# Recognizing an acidic helical surface on a YolD-like protein

A surface rich in carboxylates is well hydrated, and a binder must compensate for the water it displaces. This site on a YolD-like protein from an unclassified Paenibacillus posed that problem, its helices mixing aspartates and glutamates with basic and nonpolar side chains.

Target: MRTAKPWPDEGRLKPNEEDEIKRVIALQLMRPVIEDNRQKLLEHKGVLQRAYRMTLEVFAQRTSEELQRERRRLSNERIHVRQVVPRRGMIVMSYTCRSFPGELELTHQEAEYLREQLIDDYIEFFFGRKS

Starting antibody Fv: VH: QVQLTESGPGLVAPSQSLSITCTVSGFSSHYVRDHWVRQPPGKGLEWLVVITQFGKIIYNSALKSRLSISKDNSKSQVFLKMNSLQTDDTAMYYCARQLNNFYWGQGTTLTVSS VL: DIELTQSPATLSVTPGDSVSLSCRASQSVSSKLHWYQQKSHESPRLLIKYASTLQSGIPSRFSGSGSGTDFTLSINSVETEDFGMYFCQQADLRSYTFGGGTKLEIK

All structures and outcomes here came from computation rather than measurement. HC and LC mark the antibody's heavy and light chains, each numbered sequentially; unprefixed residues belong to the target. Each round began from the parent, the best design up to that point.

## Round 1: HC Gln53 to Asn, HC Lys56 to Tyr

HC Gln53 hydrogen-bonded to Asp121, and HC Lys56 lay against Glu124. The binder bearing Asn and Tyr was predicted to engage the target less tightly than the parent. No reliable pose emerged, but removing a positive charge beside acidic residues may have hurt.

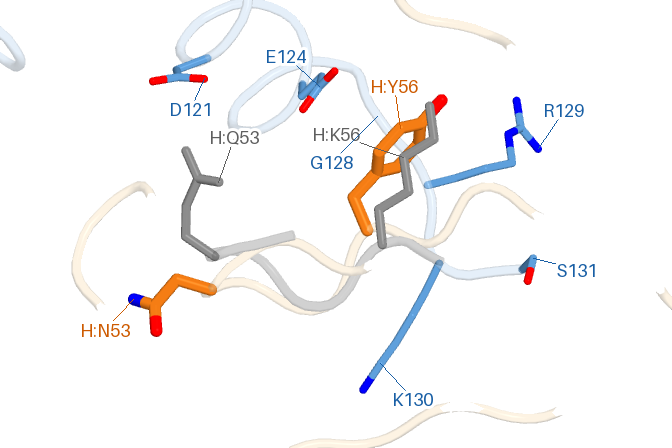
HC Gln53 to Asn and HC Lys56 to Tyr near Asp121 and Glu124, with old side chains gray, new ones orange and target residues blue. Throughout, dashed lines are the polar contacts of just the one model drawn; a bond that most other predictions lack is treated as absent in the text.

## Round 2: HC Tyr31 to Phe, LC Leu93 to Phe

HC Tyr31 touched Arg23, Glu66 and Glu70 and hydrogen-bonded to Arg69; LC Leu93 met Asp120. When both phenylalanines were modeled, the complex was destabilized. Its geometry was uncertain, leaving both the missing hydroxyl and the added LC bulk as possible causes.

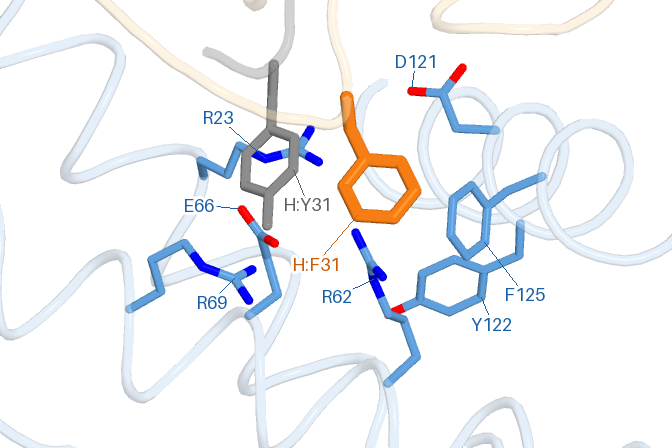
HC Tyr31 to Phe, with Arg23, Glu66 and Arg69.

## Round 3: HC Tyr31 to Pro, HC Leu99 to Asn

Proline replaced the same tyrosine, and asparagine replaced HC Leu99, which rested against Asp19 and hydrogen-bonded through its backbone to Gln117. The predicted interaction suffered. The variant could not be placed reliably, though both substitutions plausibly removed packing surface.

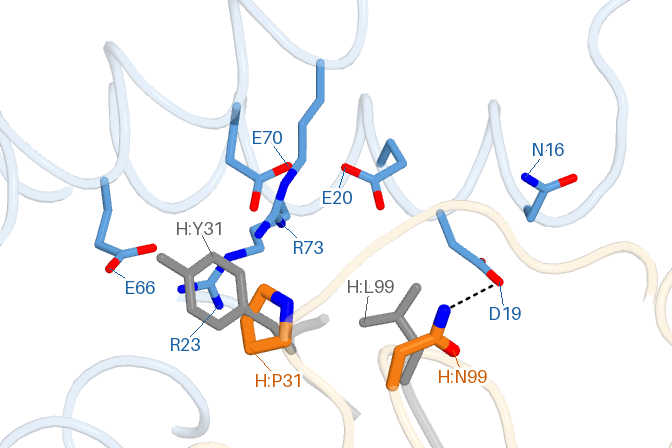
HC Tyr31 to Pro and HC Leu99 to Asn, with Asp19, Arg23 and Glu70.

## Round 4: HC Leu99 to Glu, LC Arg94 to Ser

HC Leu99 bordered Asp19, whereas LC Arg94 had no steady partner. The variant was computed to bind less tightly than the parent and lacked a dependable pose. Both substitutions made the antibody more negative, probably a liability against this surface.

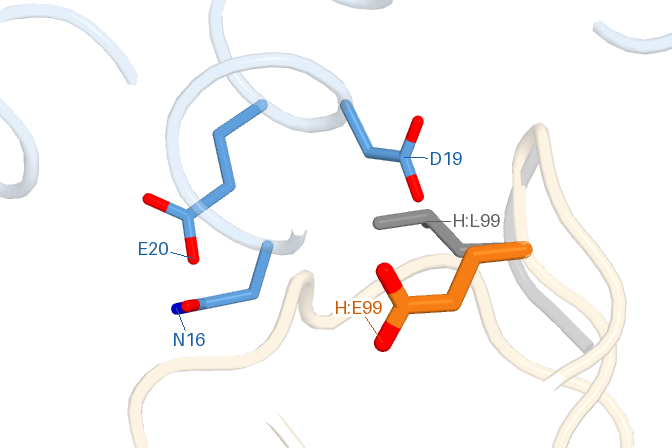
HC Leu99 to Glu, overlaid on the parent's pose near Asp19 and Glu20.

## Round 5: HC Ser29 to Arg, HC Phe54 to Leu

HC Ser29 held Glu20 through packing and a backbone hydrogen bond; HC Phe54 covered Asp121, Glu124 and Phe125. Modeling Arg and Leu destabilized the complex. No trustworthy structure showed why.

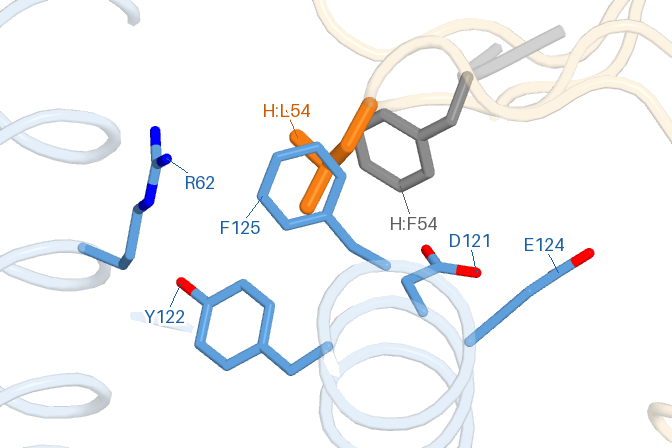
HC Phe54 to Leu, with Asp121, Glu124 and Phe125.

## Round 6: HC Ser28 to Asn, HC Asn100 to Glu

HC Ser28 hydrogen-bonded to Glu20, and HC Asn100 sat against Asp19 and Leu114. With Asn and Glu, respectively, the computed interaction suffered. The new contacts were unresolved, but a carboxylate near Asp19 may have been repelled.

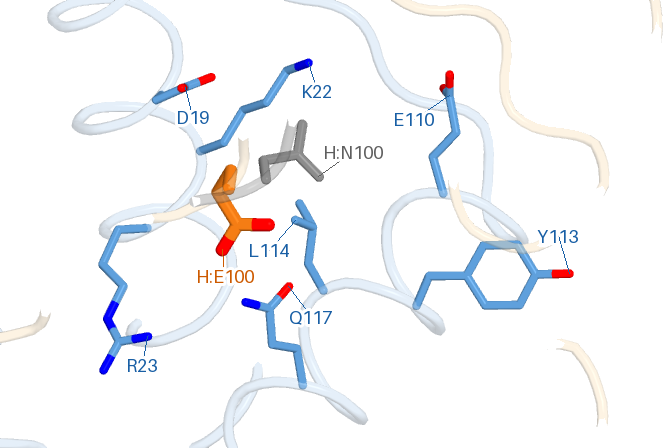
HC Asn100 to Glu, with Asp19, Glu110 and Leu114.

## Round 7: HC Asn101 to His, LC Ser56 to Lys

HC Asn101 grazed Asp19, as LC Ser56 did Glu18. The variant was predicted to bind about as tightly as the parent, which was retained. The histidine found no steady partner and the lysine only brushed Glu18, suggesting that both were peripheral here. Elsewhere, LC Lys32 switched its salt bridge from Asp120 to Glu116.

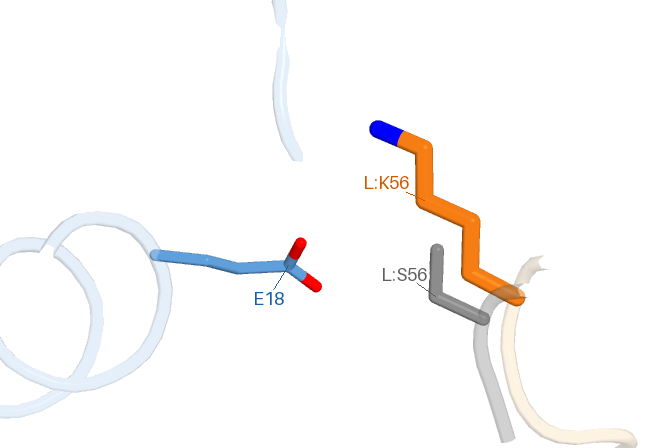
LC Ser56 to Lys near Glu18, with the parent overlaid on the new pose.

## Round 8: HC Ser28 to Glu, HC Lys56 to Trp

HC Ser28 bonded to Glu20, while HC Lys56 adjoined Glu124. When Glu and Trp were modeled, the complex was destabilized. No clear pose resulted, but adding an acid and removing a base, each beside a carboxylate, probably worsened the charge match.

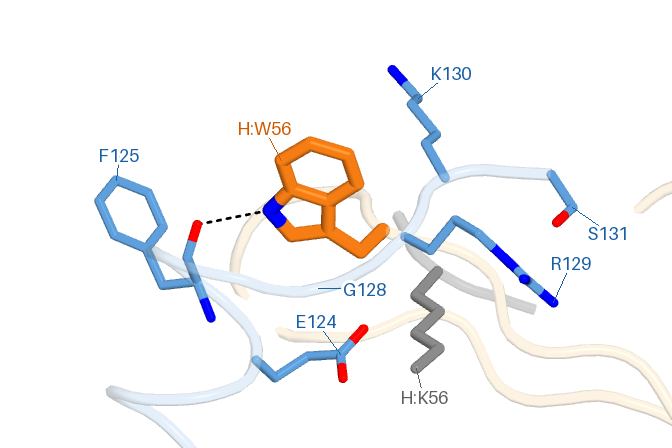
HC Lys56 to Trp, with Glu124 and Phe125.

## Round 9: LC Tyr50 to Met, LC Leu93 to Lys

LC Tyr50 leaned on Tyr113, and LC Leu93 on Asp120. The predicted interaction was essentially unaffected by Met and Lys, so the parent stayed. Methionine kept the Tyr113 contact and added packing and a backbone hydrogen bond at Gln109, perhaps offsetting the lysine's lack of steady contact.

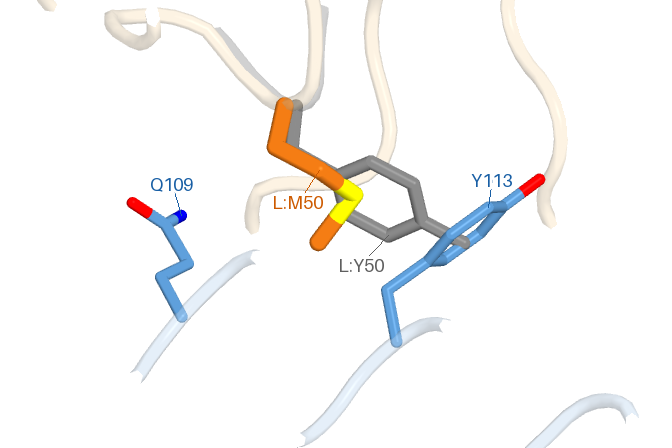
LC Tyr50 to Met near Gln109 and Tyr113, with the parent overlaid on the new pose.

## Round 10: HC Leu99 to Asn, HC Asn101 to Leu

Both original residues touched Asp19, HC Asn101 only lightly. With their side chains exchanged, the binder was expected to engage less tightly than the parent. Its placement was uncertain, but rounds 3 and 4 had also removed HC Leu99, suggesting that leucine mattered at that exact position.

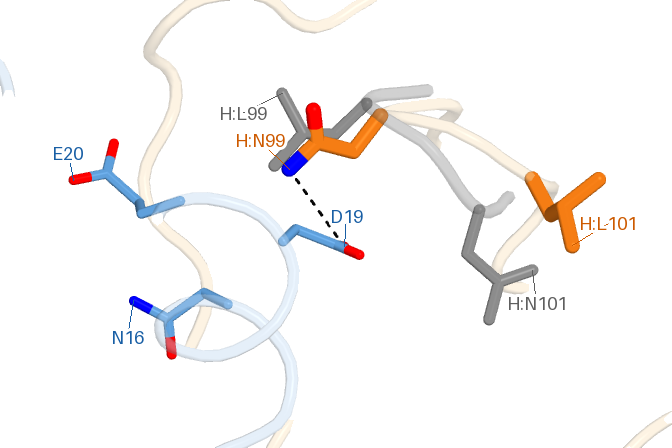
HC Leu99 to Asn and HC Asn101 to Leu, with Asn16, Asp19 and Glu20.

## Round 11: HC Ile57 to Thr, LC Ala91 to Ile

HC Ile57 made a backbone hydrogen bond to Ser131; LC Ala91 had no lasting target contact. When Thr and Ile were modeled, the complex was greatly stabilized, and this variant became the parent.

LC Ile91 packed against Tyr113 and formed a backbone hydrogen bond to it, while HC Thr57 merely skimmed Ser131. HC Arg33 traded its Glu124 salt bridge for one with Asp120, and HC His30 lost Arg73. Covering the Tyr113 ring with a larger nonpolar side chain was a plausible source of the gain, although neither substitution was tested alone.

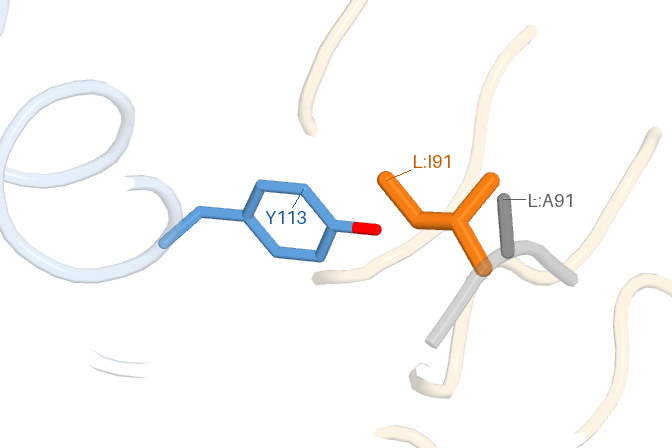
LC Ala91 to Ile beside Tyr113, with the preceding parent overlaid on the new pose.

## Round 12: HC Asn101 to Lys, LC Tyr50 to Ser

HC Asn101 lightly touched Asp19, and LC Tyr50 now spanned Glu110 and Tyr113. With Lys and Ser, the predicted interaction suffered severely, leaving no credible pose. Serine may have been too short to preserve the packing that methionine had kept, though the lysine could also have contributed.

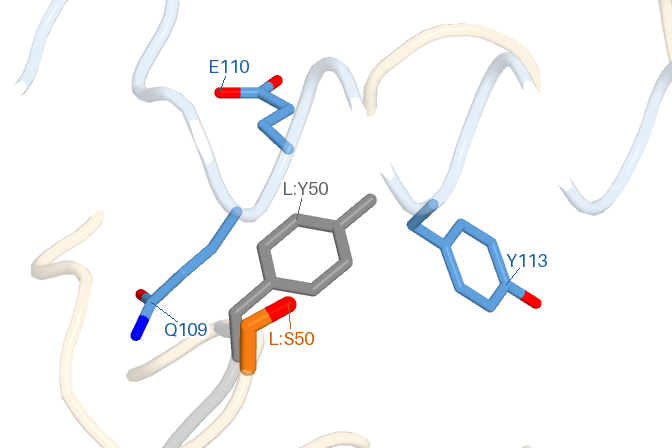
LC Tyr50 to Ser, overlaid on the parent's pose near Glu110 and Tyr113.

## Round 13: HC Gly26 to Asp, LC Leu93 to Phe

HC Gly26 grazed Asn16; LC Leu93 nestled among Tyr113, Glu116, Gln117 and Asp120. The variant was predicted to bind less tightly than the parent. HC Asp26 gained a salt bridge to Lys14, but LC Phe93 missed Asp120, and neighboring LC Arg94 lost its salt bridge to that aspartate. The rigid ring may have disturbed the loop's fit.

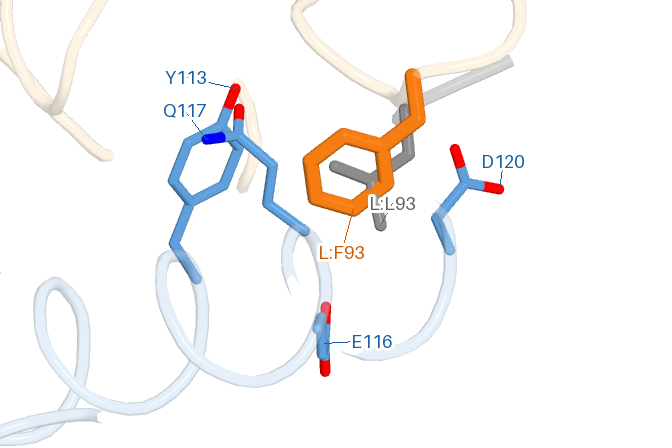
LC Leu93 to Phe, with Tyr113, Glu116, Gln117 and Asp120.

## Round 14: LC Tyr50 to Arg, LC Thr53 to Ala

LC Tyr50 contacted Glu110 and Tyr113, and LC Thr53 just reached Thr107. Modeling Arg and Ala strongly destabilized the complex. The arginine kept Tyr113 but, despite its charge, lost Glu110. HC Arg33 also lost Gln117 and Asp120, and HC Gln98 its hydrogen bond to Tyr113, suggesting a disturbance across both chains.

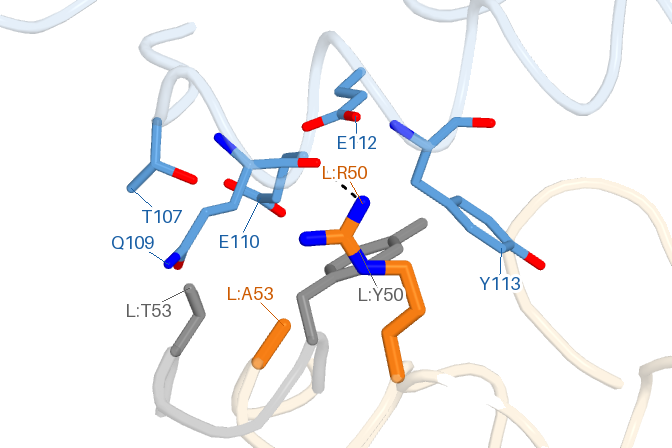
LC Tyr50 to Arg and LC Thr53 to Ala, with Thr107, Glu110 and Tyr113.

## Round 15: HC Val32 to Ser, HC Gln53 to Pro

HC Val32 had no regular target partner; HC Gln53 hydrogen-bonded to Arg23 and Asp121 and packed against the latter. The computed interaction benefited from Ser and Pro, and both were carried forward.

HC Pro53 kept only the packing, and HC Ser32 made no steady contact. HC His30 gained hydrogen bonds to Glu70 and Arg73, and HC Asn100 a backbone bond to Asp19, while HC Tyr31 lost Arg69 and Glu70. The benefit may have been indirect, through altered loop conformations.

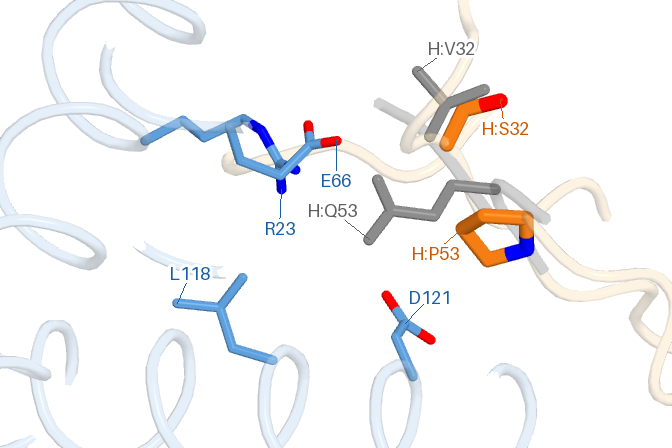
HC Val32 to Ser and HC Gln53 to Pro, with Arg23 and Asp121.

## Round 16: HC Phe54 to Glu, LC Asp92 to Ser

HC Phe54 now lay against Arg62, Asp121 and Phe125; LC Asp92 made no persistent contact. The variant was predicted to engage more tightly than the parent and replaced it.

HC Glu54 formed a salt bridge with Arg62 while packing against Asp121, Glu124 and Phe125, a combination unavailable to the leucine of round 5. LC Ser92 found no steady partner, but removing its predecessor's negative charge may also have helped.

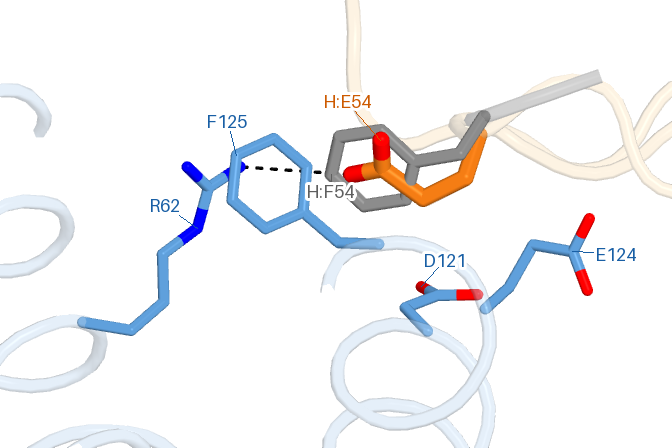
HC Phe54 to Glu, with Arg62, Asp121, Glu124 and Phe125.

## Round 17: HC Arg33 to Gln, HC Leu99 to Ile

HC Arg33 touched Gln117 and formed salt bridges with Asp120 and Asp121; HC Leu99 met Asp19. When Gln and Ile were modeled, the complex was greatly destabilized and its pose unreliable. Neutral glutamine could not supply those salt bridges, a likely cost, although isoleucine's different branching may have added to it.

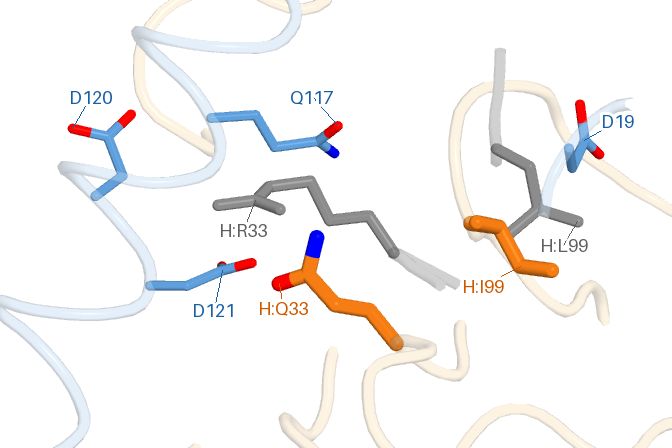
HC Arg33 to Gln and HC Leu99 to Ile, with Asp19, Asp120 and Asp121.

## What the predictions favored

The best design came from round 16 and was predicted to bind far better than the start, with a well-defined interface. It carried HC Ser32, HC Pro53, HC Glu54, HC Thr57, LC Ile91 and LC Ser92.

Its sequence: VH: QVQLTESGPGLVAPSQSLSITCTVSGFSSHYSRDHWVRQPPGKGLEWLVVITPEGKTIYNSALKSRLSISKDNSKSQVFLKMNSLQTDDTAMYYCARQLNNFYWGQGTTLTVSS VL: DIELTQSPATLSVTPGDSVSLSCRASQSVSSKLHWYQQKSHESPRLLIKYASTLQSGIPSRFSGSGSGTDFTLSINSVETEDFGMYFCQQISLRSYTFGGGTKLEIK

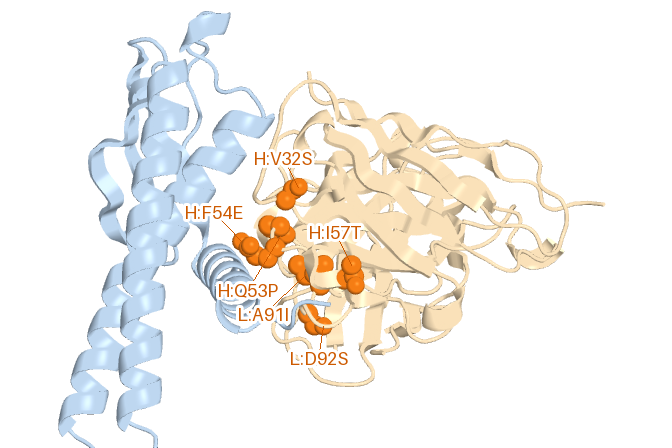
The whole final complex, with the target pale blue, the binder pale orange and substituted side chains as orange spheres.

The predictions favored locally matched charges: HC Arg33 with Asp120 and Asp121, HC Lys56 with Asp120, LC Lys32 with Glu116, LC Lys49 with Glu110, and HC Glu54 with Arg62. They also favored nonpolar packing around Tyr113 from LC Ile91, LC Leu93 and LC Tyr50, where methionine was tolerated in an earlier parent. Asp19 was met by HC Leu99 and hydrogen bonds from the same loop, Glu70 and Arg73 by polar HC His30.

Because substitutions came in pairs, individual blame remained tentative. Still, the predictions argued against replacing HC Leu99, HC Tyr31, HC Arg33 or HC Lys56, against Ser or Arg at LC position 50 or Phe at LC position 93, and against new carboxylates facing Asp19 and Glu20.